Target, a PepSY domain-containing protein: MKHLALILALLASPAWADRADHDRARRALEAGEILPLSEILQAAEAARPGRVIELELERDDGRWIYELELVARDGQLYEMEIDAATGTVLEIEREGDD

Starting minibinder: MKYTLIDAYQIKVKEDGKEYYLYGAQLKTKDGIVYLESFPVDIDDKKIKLKFRFVDSKGNILDEFYKEVENKDPAEEFKKVLKELLQ

In silico complex, binder last:
Amino acid sequence: MKHLALILALLASPAWADRADHDRARRALEAGEILPLSEILQAAEAARPGRVIELELERDDGRWIYELELVARDGQLYEMEIDAATGTVLEIEREGDD
Amino acid sequence: MKYTLIDAYQIKVKEDGKEYYLYGAQLKTKDGIVYLESFPVDIDDKKIKLKFRFVDSKGNILDEFYKEVENKDPAEEFKKVLKELLQ
């Protein structure tokens, strides 16, 4: 299966957030407080080679954290937390026993 | 420049008990992998002004551009930009 399934998932996305909801993340990205997605994805690849299947960006206690789910080459599903400002991998956990 | 799509991303942003989405893609060029990032910079009832950035594998911003889209169906609007780039 090429990447068609991922594109179809994007078609099912909800509407844009309202004006207030998006401003903080946007400002952080423009100000360089959050690293470009390219650096985050490369930090994840270096820590655990695989395919990222889910990305979340969360503001927690004044910090921006990327939470990623990825399928590693062994077929296992992992959850990874990366500090969005530094690219530092904070945690890697295997999800489930398989 | 010619681009081949490697992957597309929907980024769920969680803030103050709310959720919304940003969009990006990983593209292949003759010079290597490039990332497309998009986010809104101005929103009103009818239109959204989106900022797009091309970022290389080292994090350098290669190019930026803006596109106004209708304030509806953000995944479809992002897909339109991807289709233009992949031609």

Every structure and outcome described here comes from computation, and none has been measured in an experiment.

What's the verdict on the replacement I6L in the starting binder?

Prediction: Neutral, with binding expected to stay about the same. Position 6 lies in the binder's first strand, where neither isoleucine nor leucine keeps steady contact with the target. Binder Y9 picks up a contact with target L37, to no evident benefit. The starting sequence remains the working design.

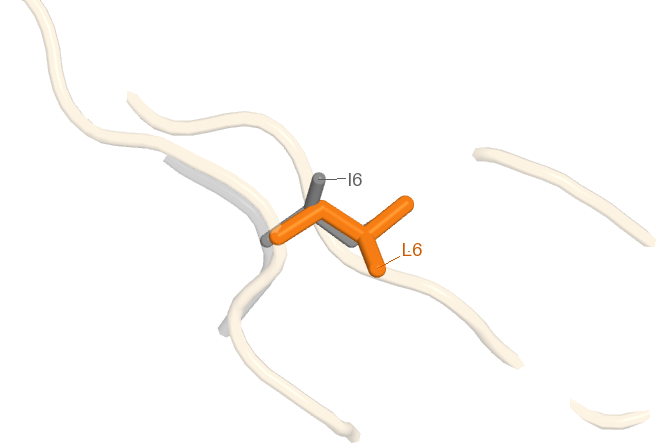
Close-up of I6L with the old binder laid onto the new pose, the old side chain gray and the new one orange; target residues, otherwise blue, are too distant to be drawn. Here and below, any dashes link polar atoms that lie close in one sampled model; some don't hold up in repeat predictions, and the text doesn't count them.

How does predicted affinity change with I48V?

Prediction: It holds steady. In the binder's fourth strand, I48 has no lasting target contact, whereas the smaller valine rests against target W16, a loop residue. Binder Y9 again meets target L37. Extra contacts do not necessarily make a better design, and the replacement is not kept.

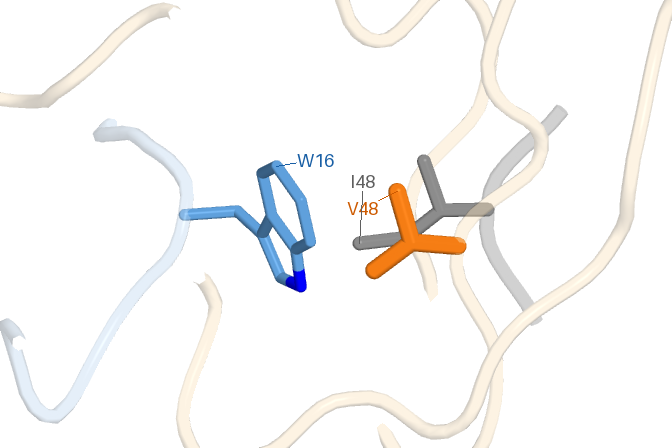
Close-up of I48V with target W16.

Does K12I confer improved recognition of the target?

Prediction: No, modelled recognition is essentially unaffected. Binder K12, in the first strand, makes backbone hydrogen bonds with target L55 and L57, as paired strands do, while its side chain forms a salt bridge with target E56. Isoleucine keeps the backbone bonds and still lies against E56, but the salt bridge goes, as does binder V55's contact with target P36. The charge here appears dispensable. The working design is unchanged.

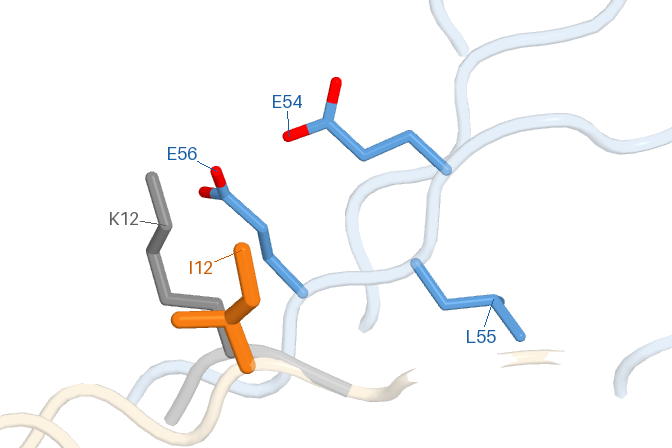
Close-up of K12I with target E54, L55 and E56.

Would E37G hurt how this binder sticks to the target?

Prediction: Yes, it's predicted to hurt. Binder E37, in the third strand, sits against target P36 and L37 and hydrogen bonds to the backbone of L37. With glycine, the binder cannot be placed reliably on the target. Losing the side chain removes that hydrogen bond and may also loosen the strand. E37 stays.

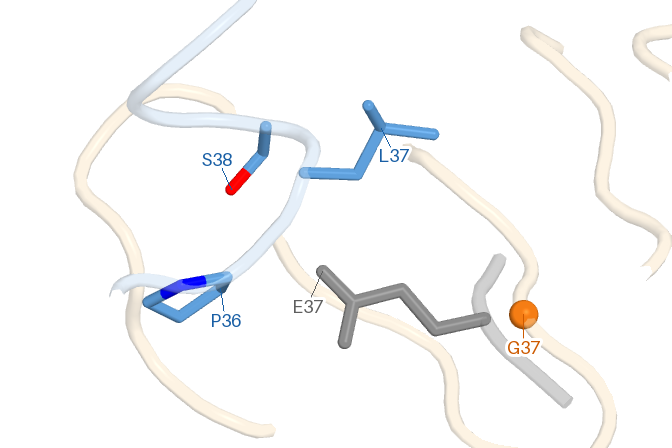
Close-up of E37G with target P36, L37 and S38.

Does the E15D variant bind more tightly or more loosely than the working design?

Prediction: More tightly, as modelled. Binder E15, in the first strand, lies against target R24 and forms a salt bridge with it. Aspartate preserves both interactions and also touches target R59 and W64. Being one methylene shorter, it may hold the negative charge in a snugger position near these arginines. E15D enters the working design.

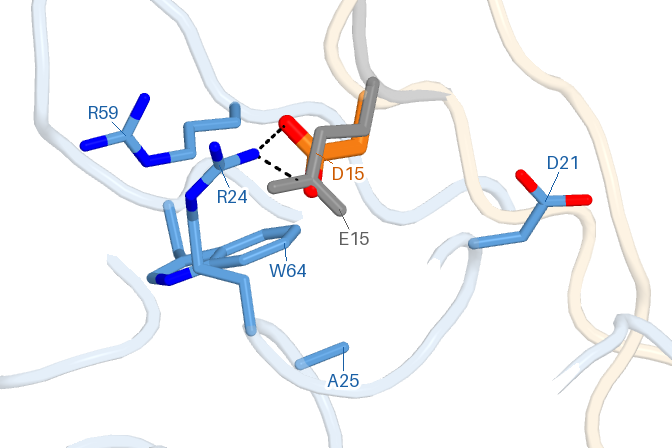
Close-up of E15D with target D21, R24, A25, R59 and W64.

What's the verdict on I11W?

Prediction: Unfavourable, with weaker binding expected. Binder I11, in the first strand, nestles against target L37 and L55. Tryptophan retains these partners and adds a hydrogen bond to target Y66. Some contacts appear elsewhere, but binder V13 loses target W64, and binder Y20 loses target A17 and D21. The bulky ring may disturb the wider fit by more than its new contacts repay. I11 is retained.

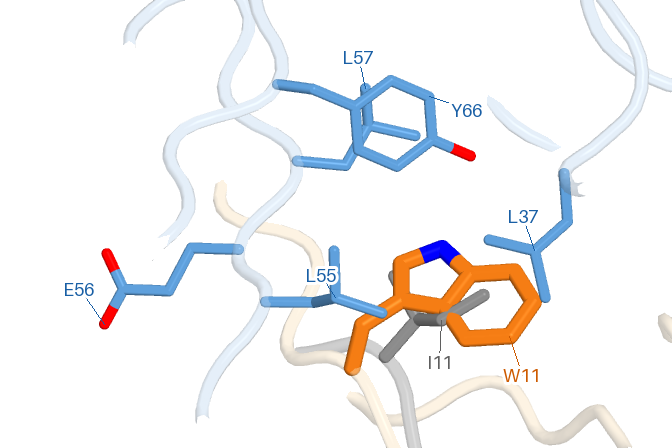
Close-up of I11W with target L37, L55, E56, L57 and Y66.

What change in predicted affinity results from I43M?

Prediction: It falls. From the third strand, binder I43 touches target D18, R19 and H22, around the start of a helix. Methionine finds no stable partner, and the binder shifts on the target. A new salt bridge between binder D16 and target R24 does not make up the difference. A compact, branched side chain seems to suit this spot better than a flexible one, and I43 stays.

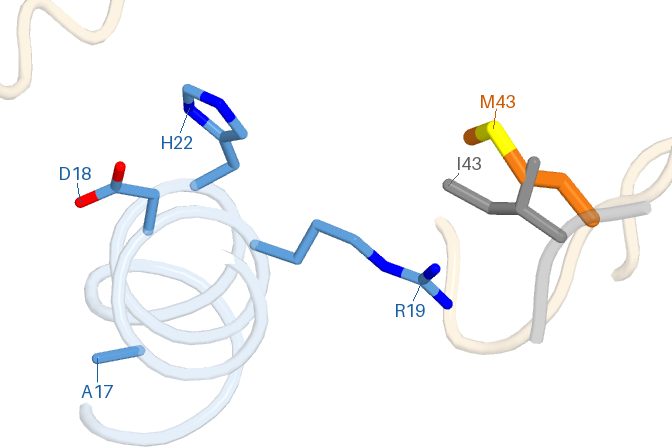
Close-up of I43M with target A17, D18, R19 and H22.

Does I11E improve recognition of the target?

Prediction: No, computed recognition becomes far worse. Where binder I11 meets target L37 and L55, glutamate yields no trustworthy arrangement of the complex. A likely reason is the cost of burying a charge against leucines, which cannot replace the water it gives up. The replacement is discarded.

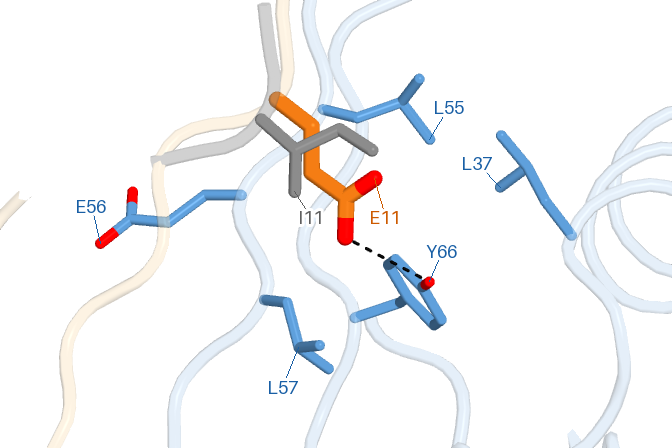
Close-up of I11E with target L37, L55, E56, L57 and Y66.

Would Y20F hurt the binder's hold on the target?

Prediction: No, it's actually expected to help. Binder Y20, in the second strand, contacts target A17, D21 and H22. Phenylalanine keeps D21 and H22 and exchanges A17 for A25, within the target helix, while binder Y9 gains target L37. Without its polar hydroxyl, the ring may settle more comfortably against the helix. Y20F joins E15D in the working design.

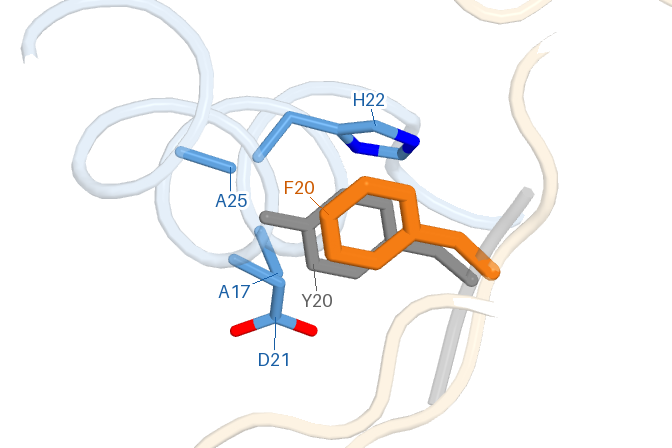
Close-up of Y20F with target A17, D21, H22 and A25.

Compared with the working design, does the K12L variant bind more tightly or more loosely?

Prediction: Neither; it is predicted to bind about as well. Leucine, like lysine, maintains the backbone bonds to target L55 and L57 and leans on target E56. In the current working design, binder K12 shows no salt bridge to lose. As with K12I, the backbone seems to matter more than the side chain. K12 stays.

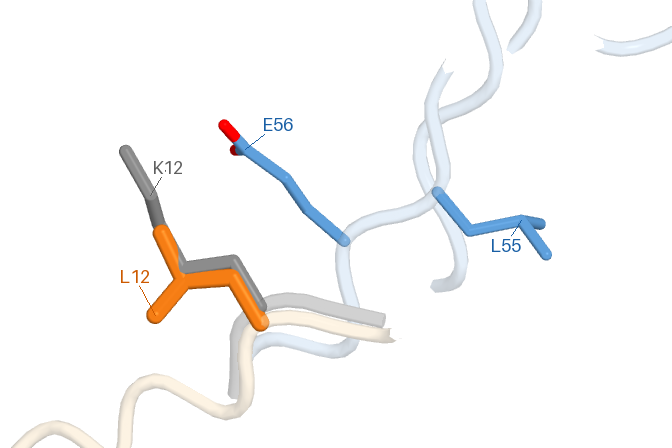
Close-up of K12L with target L55 and E56.

What's the verdict on R53P?

Prediction: Unfavourable, as modelled binding weakens. Binder R53, in the fourth strand, only grazes target L29, and proline has no consistent contact. Binder F39 loses target E30 and binder D56 loses its backbone hydrogen bond to target S38, although binder K12 and I43 gain interactions with target E56 and D18, respectively. Proline lacks a backbone NH and fits strands poorly, so the cost probably comes from distorting the binder's sheet. It is not kept.

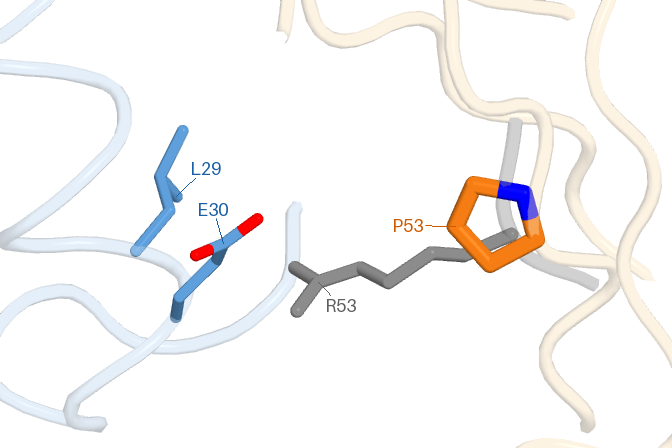
Close-up of R53P with target L29 and E30.

What happens to predicted affinity with K51N?

Prediction: It drops. Binder K51, also in the fourth strand, forms a salt bridge with target E30, on a helix. The shorter, uncharged asparagine makes no lasting contact. Binder E37 also parts from target P36, binder F39 from target E30, and binder D56 from target S38. The charge pair may help seat this side of the sheet, and K51 remains.

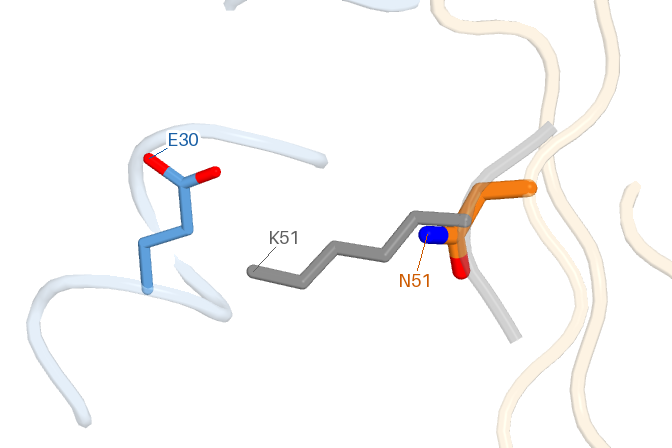
Close-up of K51N with target E30.

Does Y35F confer better recognition of the target?

Prediction: No, recognition is expected to be much the same. Binder Y35, in the third strand, rests on target S38 and L41 and hydrogen bonds to target Q42. Phenylalanine keeps the ring contacts and gives up the hydrogen bond, which suggests that the hydroxyl adds little. The working design keeps Y35.

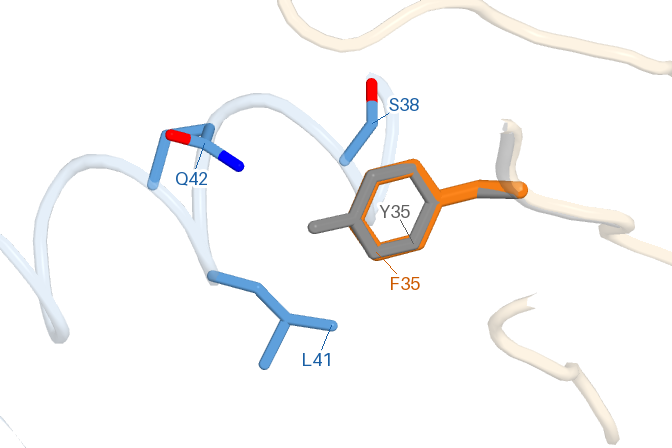
Close-up of Y35F, with the old binder laid onto the new pose, showing target S38, L41 and Q42.

Would I11Y hurt how the binder sticks?

Prediction: Yes, weaker binding is predicted. Tyrosine keeps isoleucine's contact with target L55 but trades target L37 for Y66. Binder Y9 loses target L55, and binder K12 loses both its backbone bond to L55 and its contact with target E56. New contacts near the target's N-terminus do not compensate. As with tryptophan, a large ring seems to fit badly, here unsettling the strand pairing. I11 stays.

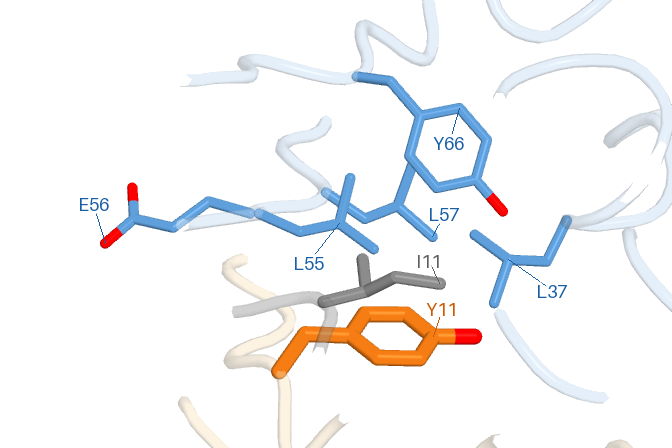
Close-up of I11Y with target L37, L55, E56, L57 and Y66.

Does the D16S variant hold the target more tightly or more loosely than the working design?

Prediction: Neither; computed binding is about equal. Position 16 is in a binder loop, and both aspartate and serine merely brush target R24. Binder V41 gains a contact with target E30, and binder I43 a backbone hydrogen bond to target R19, without evident advantage. The replacement is not carried forward.

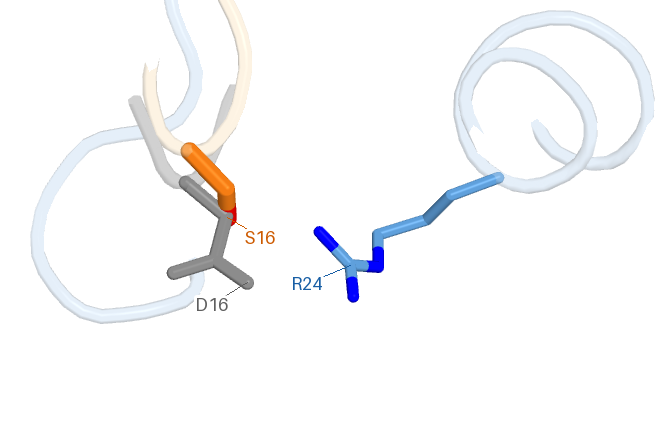
Close-up of D16S with target R24.

What's the verdict on V55F?

Prediction: Favourable, as modelled binding improves. In the binder's fourth strand, valine and phenylalanine both lie against target P36. Binder K72 gains a backbone hydrogen bond to target W16 and binder P74 meets target A15, while binder E37 no longer presses against target P36 and L37. An aromatic ring may cover the proline more fully, but these mixed contact changes do not settle the cause. V55F is kept.

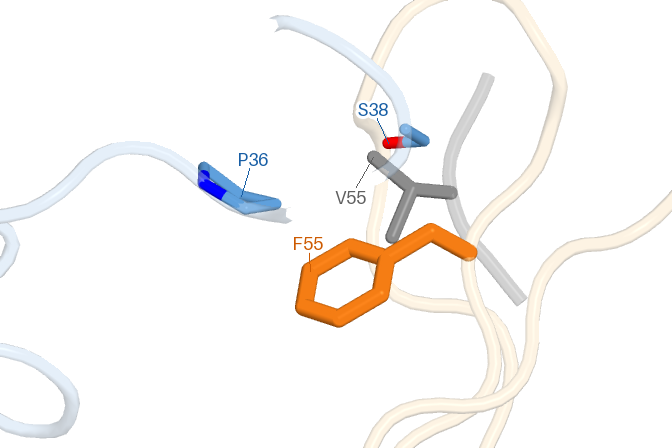
Close-up of V55F with target P36 and S38.

The best design overall is E15D/Y20F/V55F. It is predicted to be far better than the starting binder, and its interface is modelled with confidence.

Final sequence: MKYTLIDAYQIKVKDDGKEFYLYGAQLKTKDGIVYLESFPVDIDDKKIKLKFRFFDSKGNILDEFYKEVENKDPAEEFKKVLKELLQ

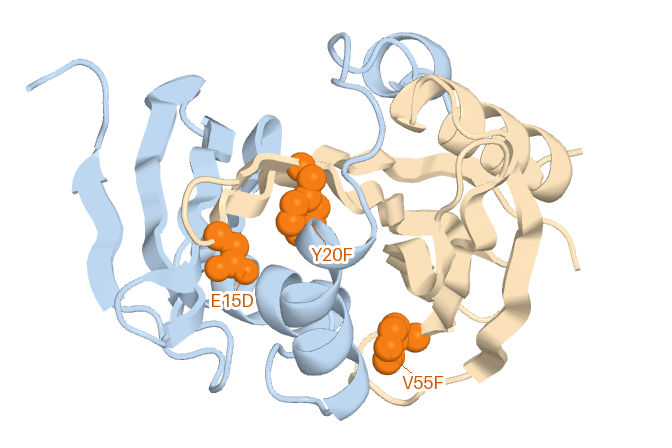
The whole final complex, with the target pale blue, the binder pale orange and the side chains of E15D/Y20F/V55F as orange spheres.

For this target, the predictions favor a binder whose first strand pairs with target L55, L57 and R59 through the backbone of binder positions 12 and 14. Lysine, isoleucine and leucine serve about equally at 12. Position 11 is more demanding: a moderately sized aliphatic side chain, isoleucine, suits target L37 and L55, while large rings do worse and glutamate far worse.

Along the target helix that carries R24 and E30, the predictions favor a short acidic side chain at binder position 15, a ring without a hydroxyl at 20, branched isoleucine at 43 and a positive charge at 51. Near target P36, they favor phenylalanine at binder position 55, and glutamate at 37 to hydrogen bond with the target backbone. Either tyrosine or phenylalanine serves at binder position 35, and the replacements tried at 6, 16 and 48 make little difference.

In the binder, the predictions argue against bulk or negative charge at 11, flexible methionine at 43, losing the salt bridge at 51, and putting glycine at 37 or proline at 53 into the strands that face the target.